YqhY is an uncharacterized protein from Bacillus subtilis. The site considered here comprised an exposed strand, the helices beside it and their neighbouring loops, and the binder was a 94-residue minibinder.

Target sequence: MKDNSLLKMDHEDTHLGKVEIAPEVIEVIAGIAASEVDGVAEMRGNFATGVVERFGKVNHGKGVKVDLADDGITIDVYCVVTFGVSIPKVAASVQENIRQTLLNMTSLSINEINIHIVGIQFDTKAQEVQIDEEM

Starting binder: SPVYILALTGNPDEDALAALRFFVFSNPYPRARRVGEEIYREIAERIERGAPDPVGDAELRLRRAAARLARRDPQSAKNLRLLARLMRHIRLNQ

Co-folded model of the target and the binder:
């Protein structure tokens, strides 16, 4: 009797109907998942034209492109990695984290996740930590 | 209505509640779902009474919960941290 309303939403949510997820949500979730991986310095991929910005969405500024097809989803990720990392390991970790995250957050299965390493960034924080440890 | 749509509408309070609801519905980890449910209830109440920055409060609560679970249930903690990052995105992109 203490069920006052809020999580009765599972029953008020349309479990009996379709569930749809907008492409920009997939892009945001994938971008967050990629950025969590050790060795990813930042998301980069200004591949969007001014057309996207004229319509108010800057999806490509987050380094993720989503291509939706009837038979699946293809995701292209564009990121900068920290100097000194194993690029193949970081790329595999990004791939796996995106796949698992989207499965967990959205129940979506992804056809293909392509990782594009578009830059390498000097890791100033690692050098600072090294100095602190020696001091 | 037979359709549930998770989309970012530009209204941060509505977007945050929708994301929390969807997380509770879809996430496979029971402890993460329970934490999401608790936070949804608190944030919904804060929105109803006009409390300031309920989306930022949701982010903070999610991050704290993830920290508490980090060793004993790392999968739930990971999912809660991701949801916290989504709250931050919602808050910063209004």
């Amino acid at each position: 009797m203490k069920d006052n309303s809020l999580l009765k939403m599972d029953h008020e949510d349309t479990h009996l109907g379709k569930v749809e997820i907008a492409p920009e949500v997939i892009e945001v979730i994938a971008g967050i998942a990629a950025s969590e991986v050790d060795g990813v310095a930042e998301m980069r991929g200004n591949f969007a034209t001014g057309v996207v910005e004229r319509f108010g969405k800057v999806n490509h500024g987050k380094g993720v492109k989503v291509d939706l097809a009837d038979d699946g989803i293809t995701i292209d990720v564009y990121c900068v990695v920290t100097f000194g990392v194993s690029i193949p390991k970081v790329a595999a970790s990004v791939q796996e984290n995106i796949r698992q995250t989207l499965l967990n957050m959205t129940s979506l299965s992804i056809n293909e996740i392509n990782i594009h390493i578009v830059g390498i960034q000097f890791d100033t924080k690692a050098q600072e930590v090294q100095i602190d440890e020696e001091m | 209505s037979p359709v549930y749509i998770l989309a970012l509408t530009g209204n941060p309070d509505e977007d945050a509640l929708a994301a929390l609801r969807f997380f509770v519905f879809s996430n496979p980890y029971p402890r993460a779902r329970r934490v999401g449910e608790e936070i949804y209830r608190e944030i919904a109440e804060r929105i109803e009474r006009g409390a300031p920055d309920p989306v930022g409060d949701a982010e903070l609560r999610l991050r704290r919960a993830a920290a508490r679970l980090a060793r004993r249930d790392p999968q739930s903690a990971k999912n809660l941290r991701l949801l916290a990052r989504l709250m931050r995105h919602i808050r910063l992109n209004q």

At the start, binder P2, Y4 and L6 paired backbone to backbone with the target's G17–A22 stretch. The binder's first helix lay against target V19, I21 and M105, and its fourth helix covered target V28, I32 and T101. All structures and binding outcomes here were computed, with no measurements behind them. Each mutant was compared with the parent sequence, meaning the best design at that point.

With R21F, predicted binding went down. The arginine, on the binder's first helix, had rested against target M9. The mutant could not be placed reliably on the target, so the phenylalanine's contacts were unknown.

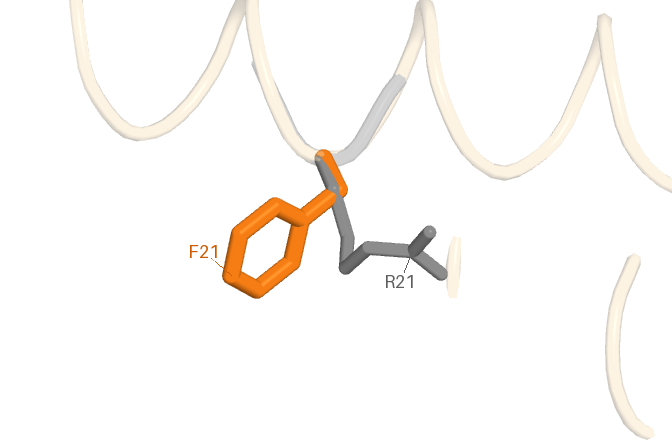
R21F, with the old binder overlaid on the new pose and no target residue near enough to draw; close-ups show old side chains in gray, new ones in orange and target residues in blue. Throughout, dashed lines are the polar contacts of just the one model drawn; the text follows the consensus of the predictions, so the two can differ.

When I5V and R21F were applied together, modelled binding fell. Binder I5, on the pairing strand, had only grazed target E20. Trimming it by one carbon did not restore a dependable pose alongside R21F, and the starting binder remained the parent sequence.

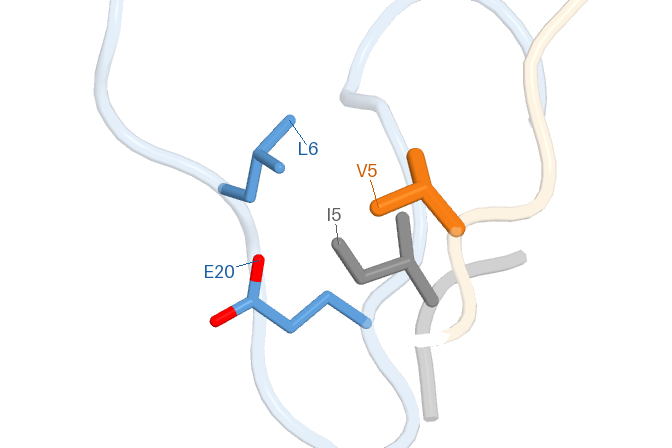
I5V with target L6 and E20.

V3T with S26A seemed to help predicted binding slightly. Strand residue V3 had brushed target T14, G17 and K18, whereas threonine brushed only K18. On the first helix, S26 had hydrogen-bonded to the backbone of target M105; alanine, lacking the hydroxyl, sat against target T106. The binder shifted, and its R21 left target M9. Neither swap was tested alone, and both were carried forward.

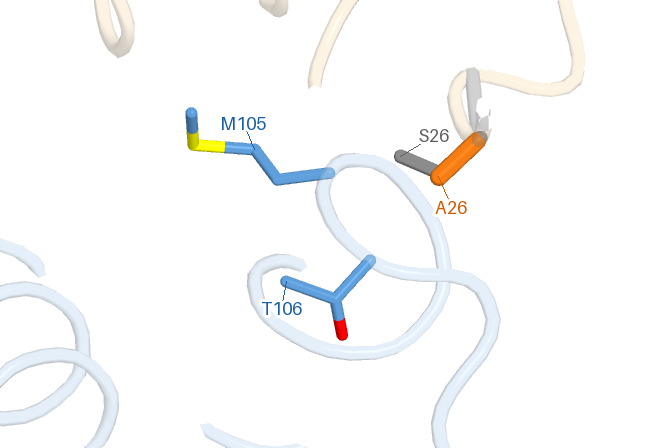
S26A with target M105 and T106, the old binder overlaid on the new pose.

I5V, L8F and R21F together were expected to raise affinity greatly. In the loop after the binder's strand, L8 had covered target E24 and V25, and the larger ring also reached V28. Binder F21 met target L6, M9 and L16, where arginine had held no steady contact, while V5 still only grazed target E20. The pose moved, bringing binder Y4 and F25 onto target L16. Wider nonpolar burial plausibly helped, but because I5V and R21F had fared poorly earlier, the difference could have come from F8, the changed background or both. All three entered the parent sequence.

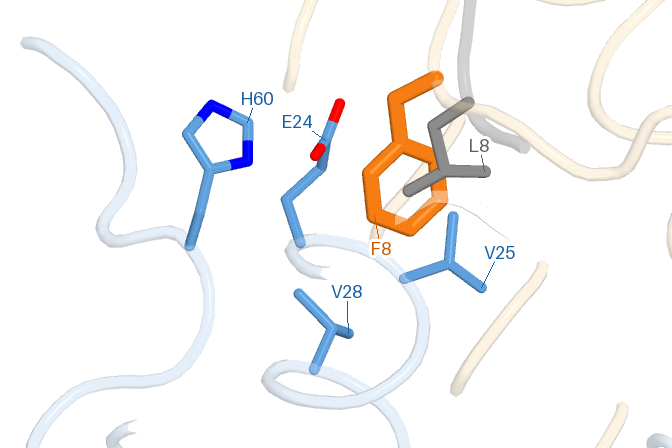
L8F with target E24, V25, V28 and H60, the old binder overlaid on the new pose.

With A7L and R85Y, computed binding dropped sharply. Binder loop residue A7 had lightly touched target A22 and V25. On the fourth helix, R85 had lain against target I32, hydrogen-bonded to S35 and formed a salt bridge with E36. Tyrosine could not supply that charge, a plausible cost, but no reliable pose emerged to separate the swaps.

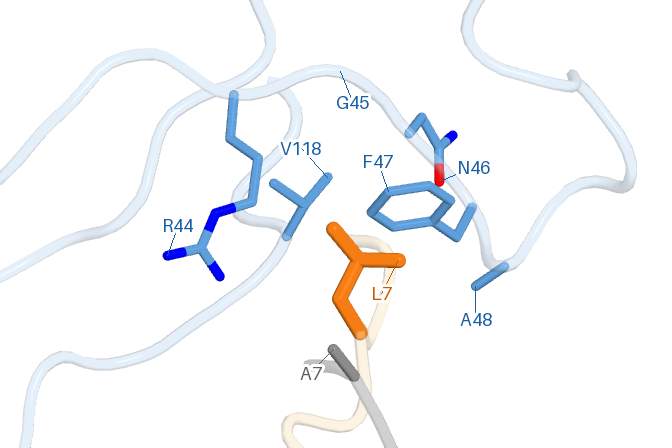
A7L with target R44, G45, N46, F47, A48 and V118, the old binder overlaid on the new pose.

When F25R was applied, predicted binding rose substantially. This first-helix phenylalanine had leaned on target L16, whereas arginine only skimmed target T14 and V19. Binder R81 gained a salt bridge to target E36, while binder F21 and N93 lost target L16 and H60, respectively. A charged side chain may have suited a partly exposed position, though the contacts did not explain so large a gain. R25 was kept.

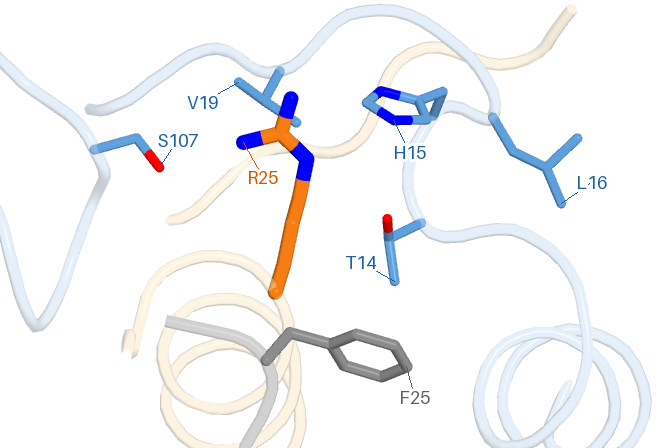
F25R with target T14, H15, L16, V19 and S107.

S1Q, F22V and R85T together seemed binding-neutral in the prediction. The binder's first residue lost a faint touch on target G17, and position 22, on the first helix, traded target V19 and I21 for M9. Binder T85 kept target I32 and reached H60, but gave up the polar links to S35 and E36. New contacts, including a hydrogen bond from binder R25 to the backbone of target D13, may have compensated. The swaps were not retained.

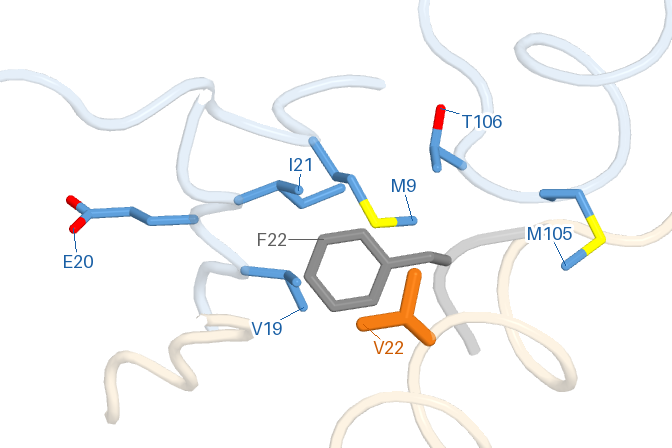
F22V with target M9, V19, E20, I21, M105 and T106.

F21M, N79H and L82W were expected to lower affinity severely. Binder F21 had no steady contact by then. On the fourth helix, N79 had hydrogen-bonded to target N104, and L82 had fitted against target E36 and T101. Larger rings might have crowded this helical face, but without a trustworthy pose that remained a guess.

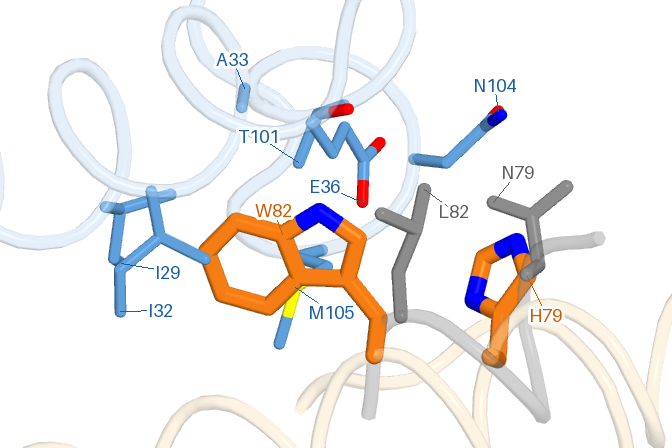
L82W and N79H with target I29, I32, A33, E36, T101, N104 and M105.

With V24Y and L82N, modelled binding went down. First-helix V24 had lacked a steady partner, while tyrosine lay against target D10 and hydrogen-bonded to it. Binder position 82 exchanged target E36 and T101 for I32. Binder A26 also lost target M105, and R85 lost its bond to target S35, suggesting that new contacts near the target's N-terminus did not repay a loosened hold on its helices.

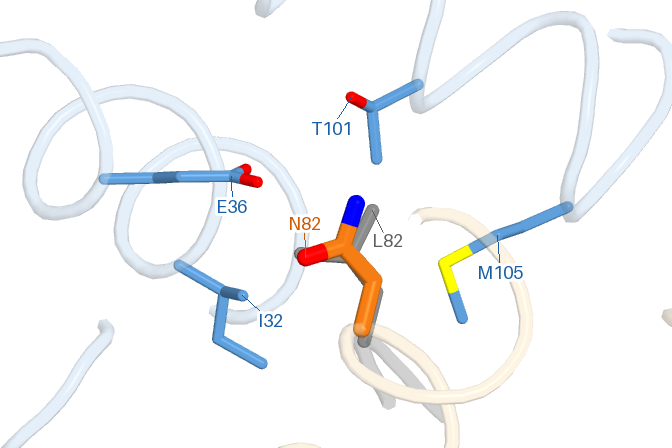
L82N with target I32, E36, T101 and M105.

When A7I, V24L and A44H were applied, predicted binding declined. Binder I7 pressed on target A22, which alanine had only brushed, and binder L24 reached target N4. Position 44, on the second helix, had no stable contact either way. The pose shifted, breaking hydrogen bonds from binder P2, N79 and R85 to target K18, N104 and S35, respectively, which may have outweighed the added packing.

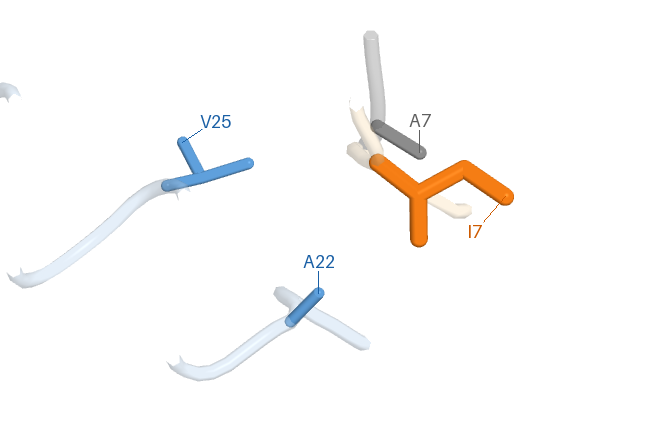
A7I with target A22 and V25.

F21R, R25F and R41E seemed to hurt computed binding. Binder R21 picked up target L7, and F25 met target V19 and made a backbone hydrogen bond to H11. Second-helix position 41 stayed off the interface. Meanwhile, binder A26 lost target M105 and S107, and binder N27 lost its backbone pairing with target N104. The earlier single swap at position 25 made its reversal the likeliest cause.

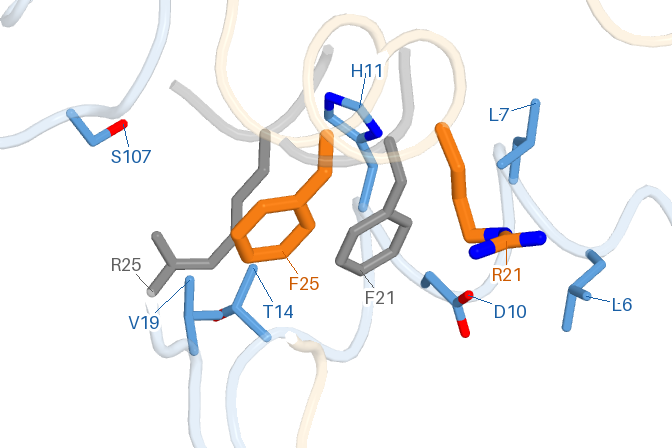
R25F and F21R with target L6, L7, D10, H11, T14, V19 and S107.

Y4R with F21R was expected to leave affinity about intact. Binder Y4 had covered target L16 and V19 and paired with the backbone of K18 and E20, while arginine merely grazed E20. Binder position 21 had no steady partner in either form. The contacts did not explain why the lost pairing cost so little, and the parent sequence stood.

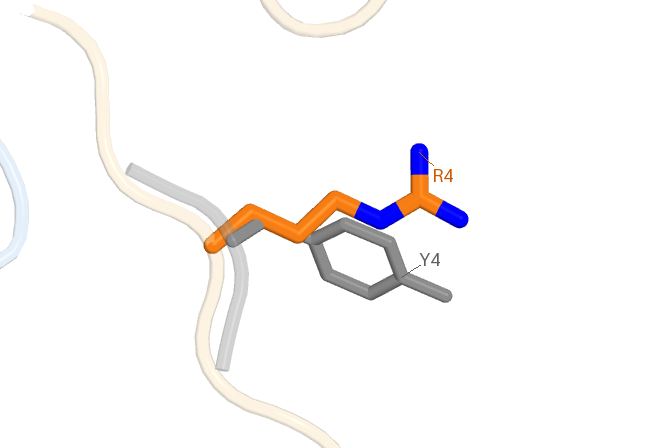
Y4R, with the old binder overlaid on the new pose and no target residue near enough to draw.

With L6I, R25Y and E37K, predicted binding fell steeply, and no credible pose remained. Binder L6 had paired with the backbone of target E20 and A22 while nestling against I21 and V25; second-helix E37 had been off the interface. Isoleucine's branching near the backbone might have disturbed the strand's fit, but losing binder R25 was another candidate.

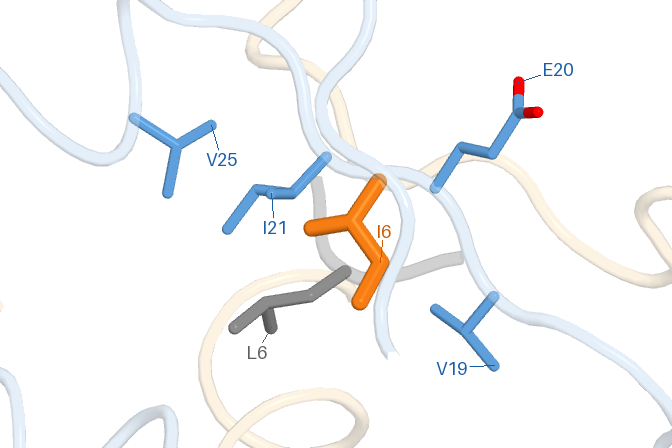
L6I with target V19, E20, I21 and V25.

When T3Y was applied, modelled binding stayed flat. Threonine had rested on target E20; tyrosine kept that contact, added a hydrogen bond to it and reached target K18. Binder P2 lost its backbone bond to that lysine, perhaps cancelling the gain, and T3 stayed in the parent sequence.

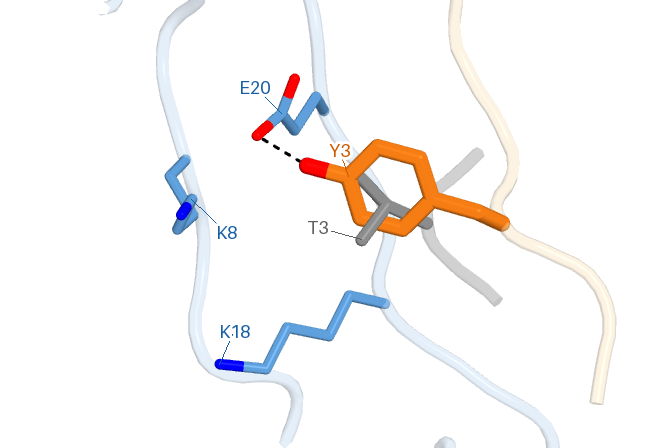
T3Y with target K8, K18 and E20.

F8Q with L86Y seemed to hurt predicted binding badly. Binder Q8 retained target E24 but lost V25 and V28. On the fourth helix, L86 had contacted target I29, I32 and M105; tyrosine kept the isoleucines, left M105 and extended to V25 and V28. Both swaps brought polar groups to a largely nonpolar patch, a likely penalty that could not be assigned to either alone.

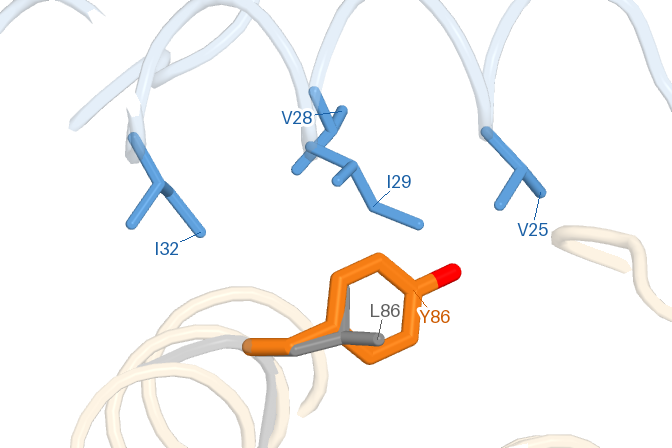
L86Y with target V25, V28, I29 and I32, the old binder overlaid on the new pose.

E37R was expected to leave affinity essentially unchanged. Neither side chain held a steady target contact from the second helix, which probably explained the tolerance for reversed charge. Binder S1 and P2 gained contacts with target L16 and G17 to no evident benefit, and the swap was not kept.

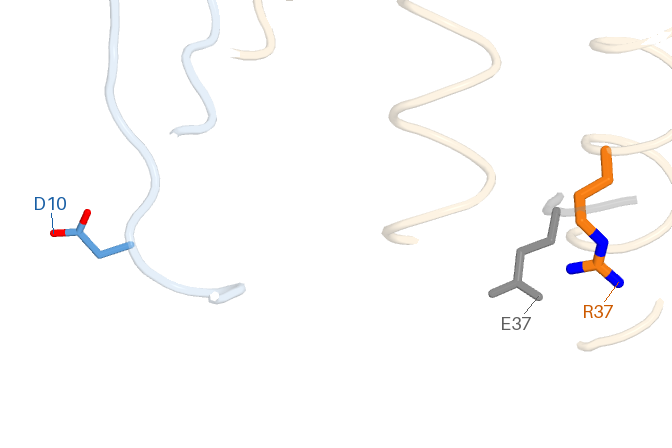
E37R with target D10.

With L82T, predicted binding went up slightly. Leucine had lain against target E36 and T101, whereas threonine hydrogen-bonded to E36 and touched M105. Binder K78 replaced R81 in a salt bridge to target E36, and binder R85 lost its bond to target S35. Threonine's hydroxyl and methyl may have suited this border between charged and nonpolar surface, a combination that asparagine had not offered. The swap was kept.

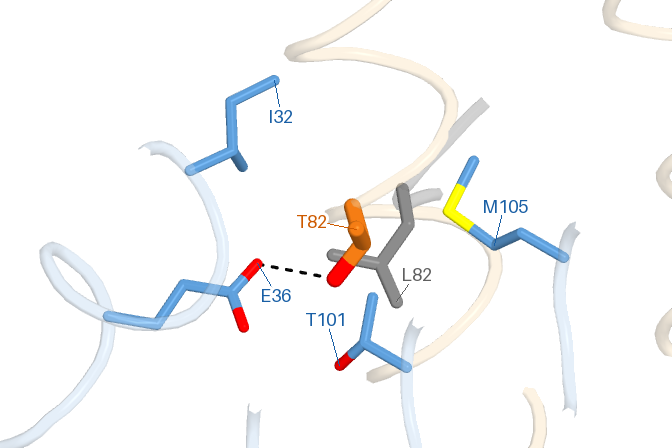
L82T with target I32, E36, T101 and M105.

When V5I and N93K were applied, computed binding held level. Binder position 5 still only grazed target E20, with L7 replacing L6 as its other light contact. Near the binder's C-terminus, position 93 traded faint touches on target K57, V58 and H60 for N59. Both positions appeared peripheral, and neither swap was adopted.

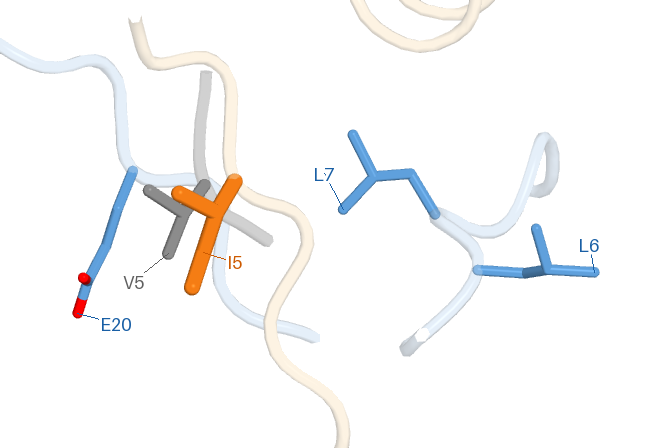
V5I with target L6, L7 and E20.

The best design overall was the L82T mutant, which also carried V3T, I5V, L8F, R21F, F25R and S26A. It was predicted to bind far better than the start, with a confidently modelled interface.

Final binder: SPTYVLAFTGNPDEDALAALFFFVRANPYPRARRVGEEIYREIAERIERGAPDPVGDAELRLRRAAARLARRDPQSAKNLRTLARLMRHIRLNQ

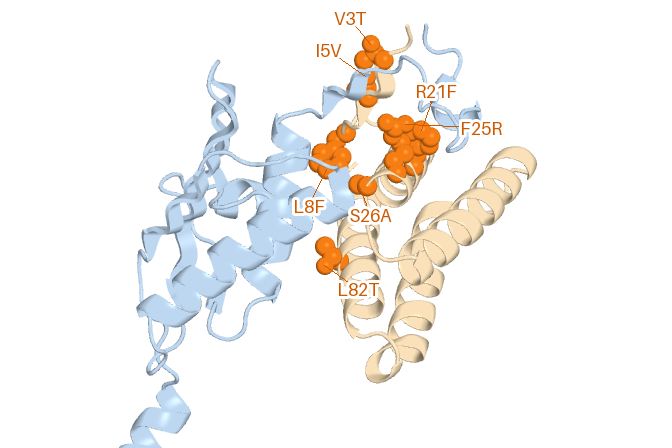
The final complex, with the target in pale blue, the binder in pale orange and side chains that differ from the start as orange spheres.

The predictions favored a binder that paired with target K18, E20 and A22 through the backbone of P2, Y4 and L6, and covered the adjoining nonpolar surface with hydrophobic side chains. Binder L6 and an aromatic F8 lay over target I21, V25 and V28, while binder L86 met target I29, I32 and M105. Binder F23, a small A26, N27 and N79 held the target's N104–S107 stretch. Around target E36, the preferred arrangement was a compact threonine at binder position 82 flanked by positive K78 and R85. Arginine was strongly preferred to phenylalanine at binder position 25, despite making little contact.

The predictions disfavored mutants with polar groups at binder positions 8 and 86, larger side chains at 7, bulky rings at 79 and 82, or an aromatic at 25, although most of these swaps were tested only in combination. Binder Y4, F21, F22 and R85 could be replaced in some combinations without a clear cost, and extra contacts with the target's N-terminal region were no reliable sign of better predicted binding.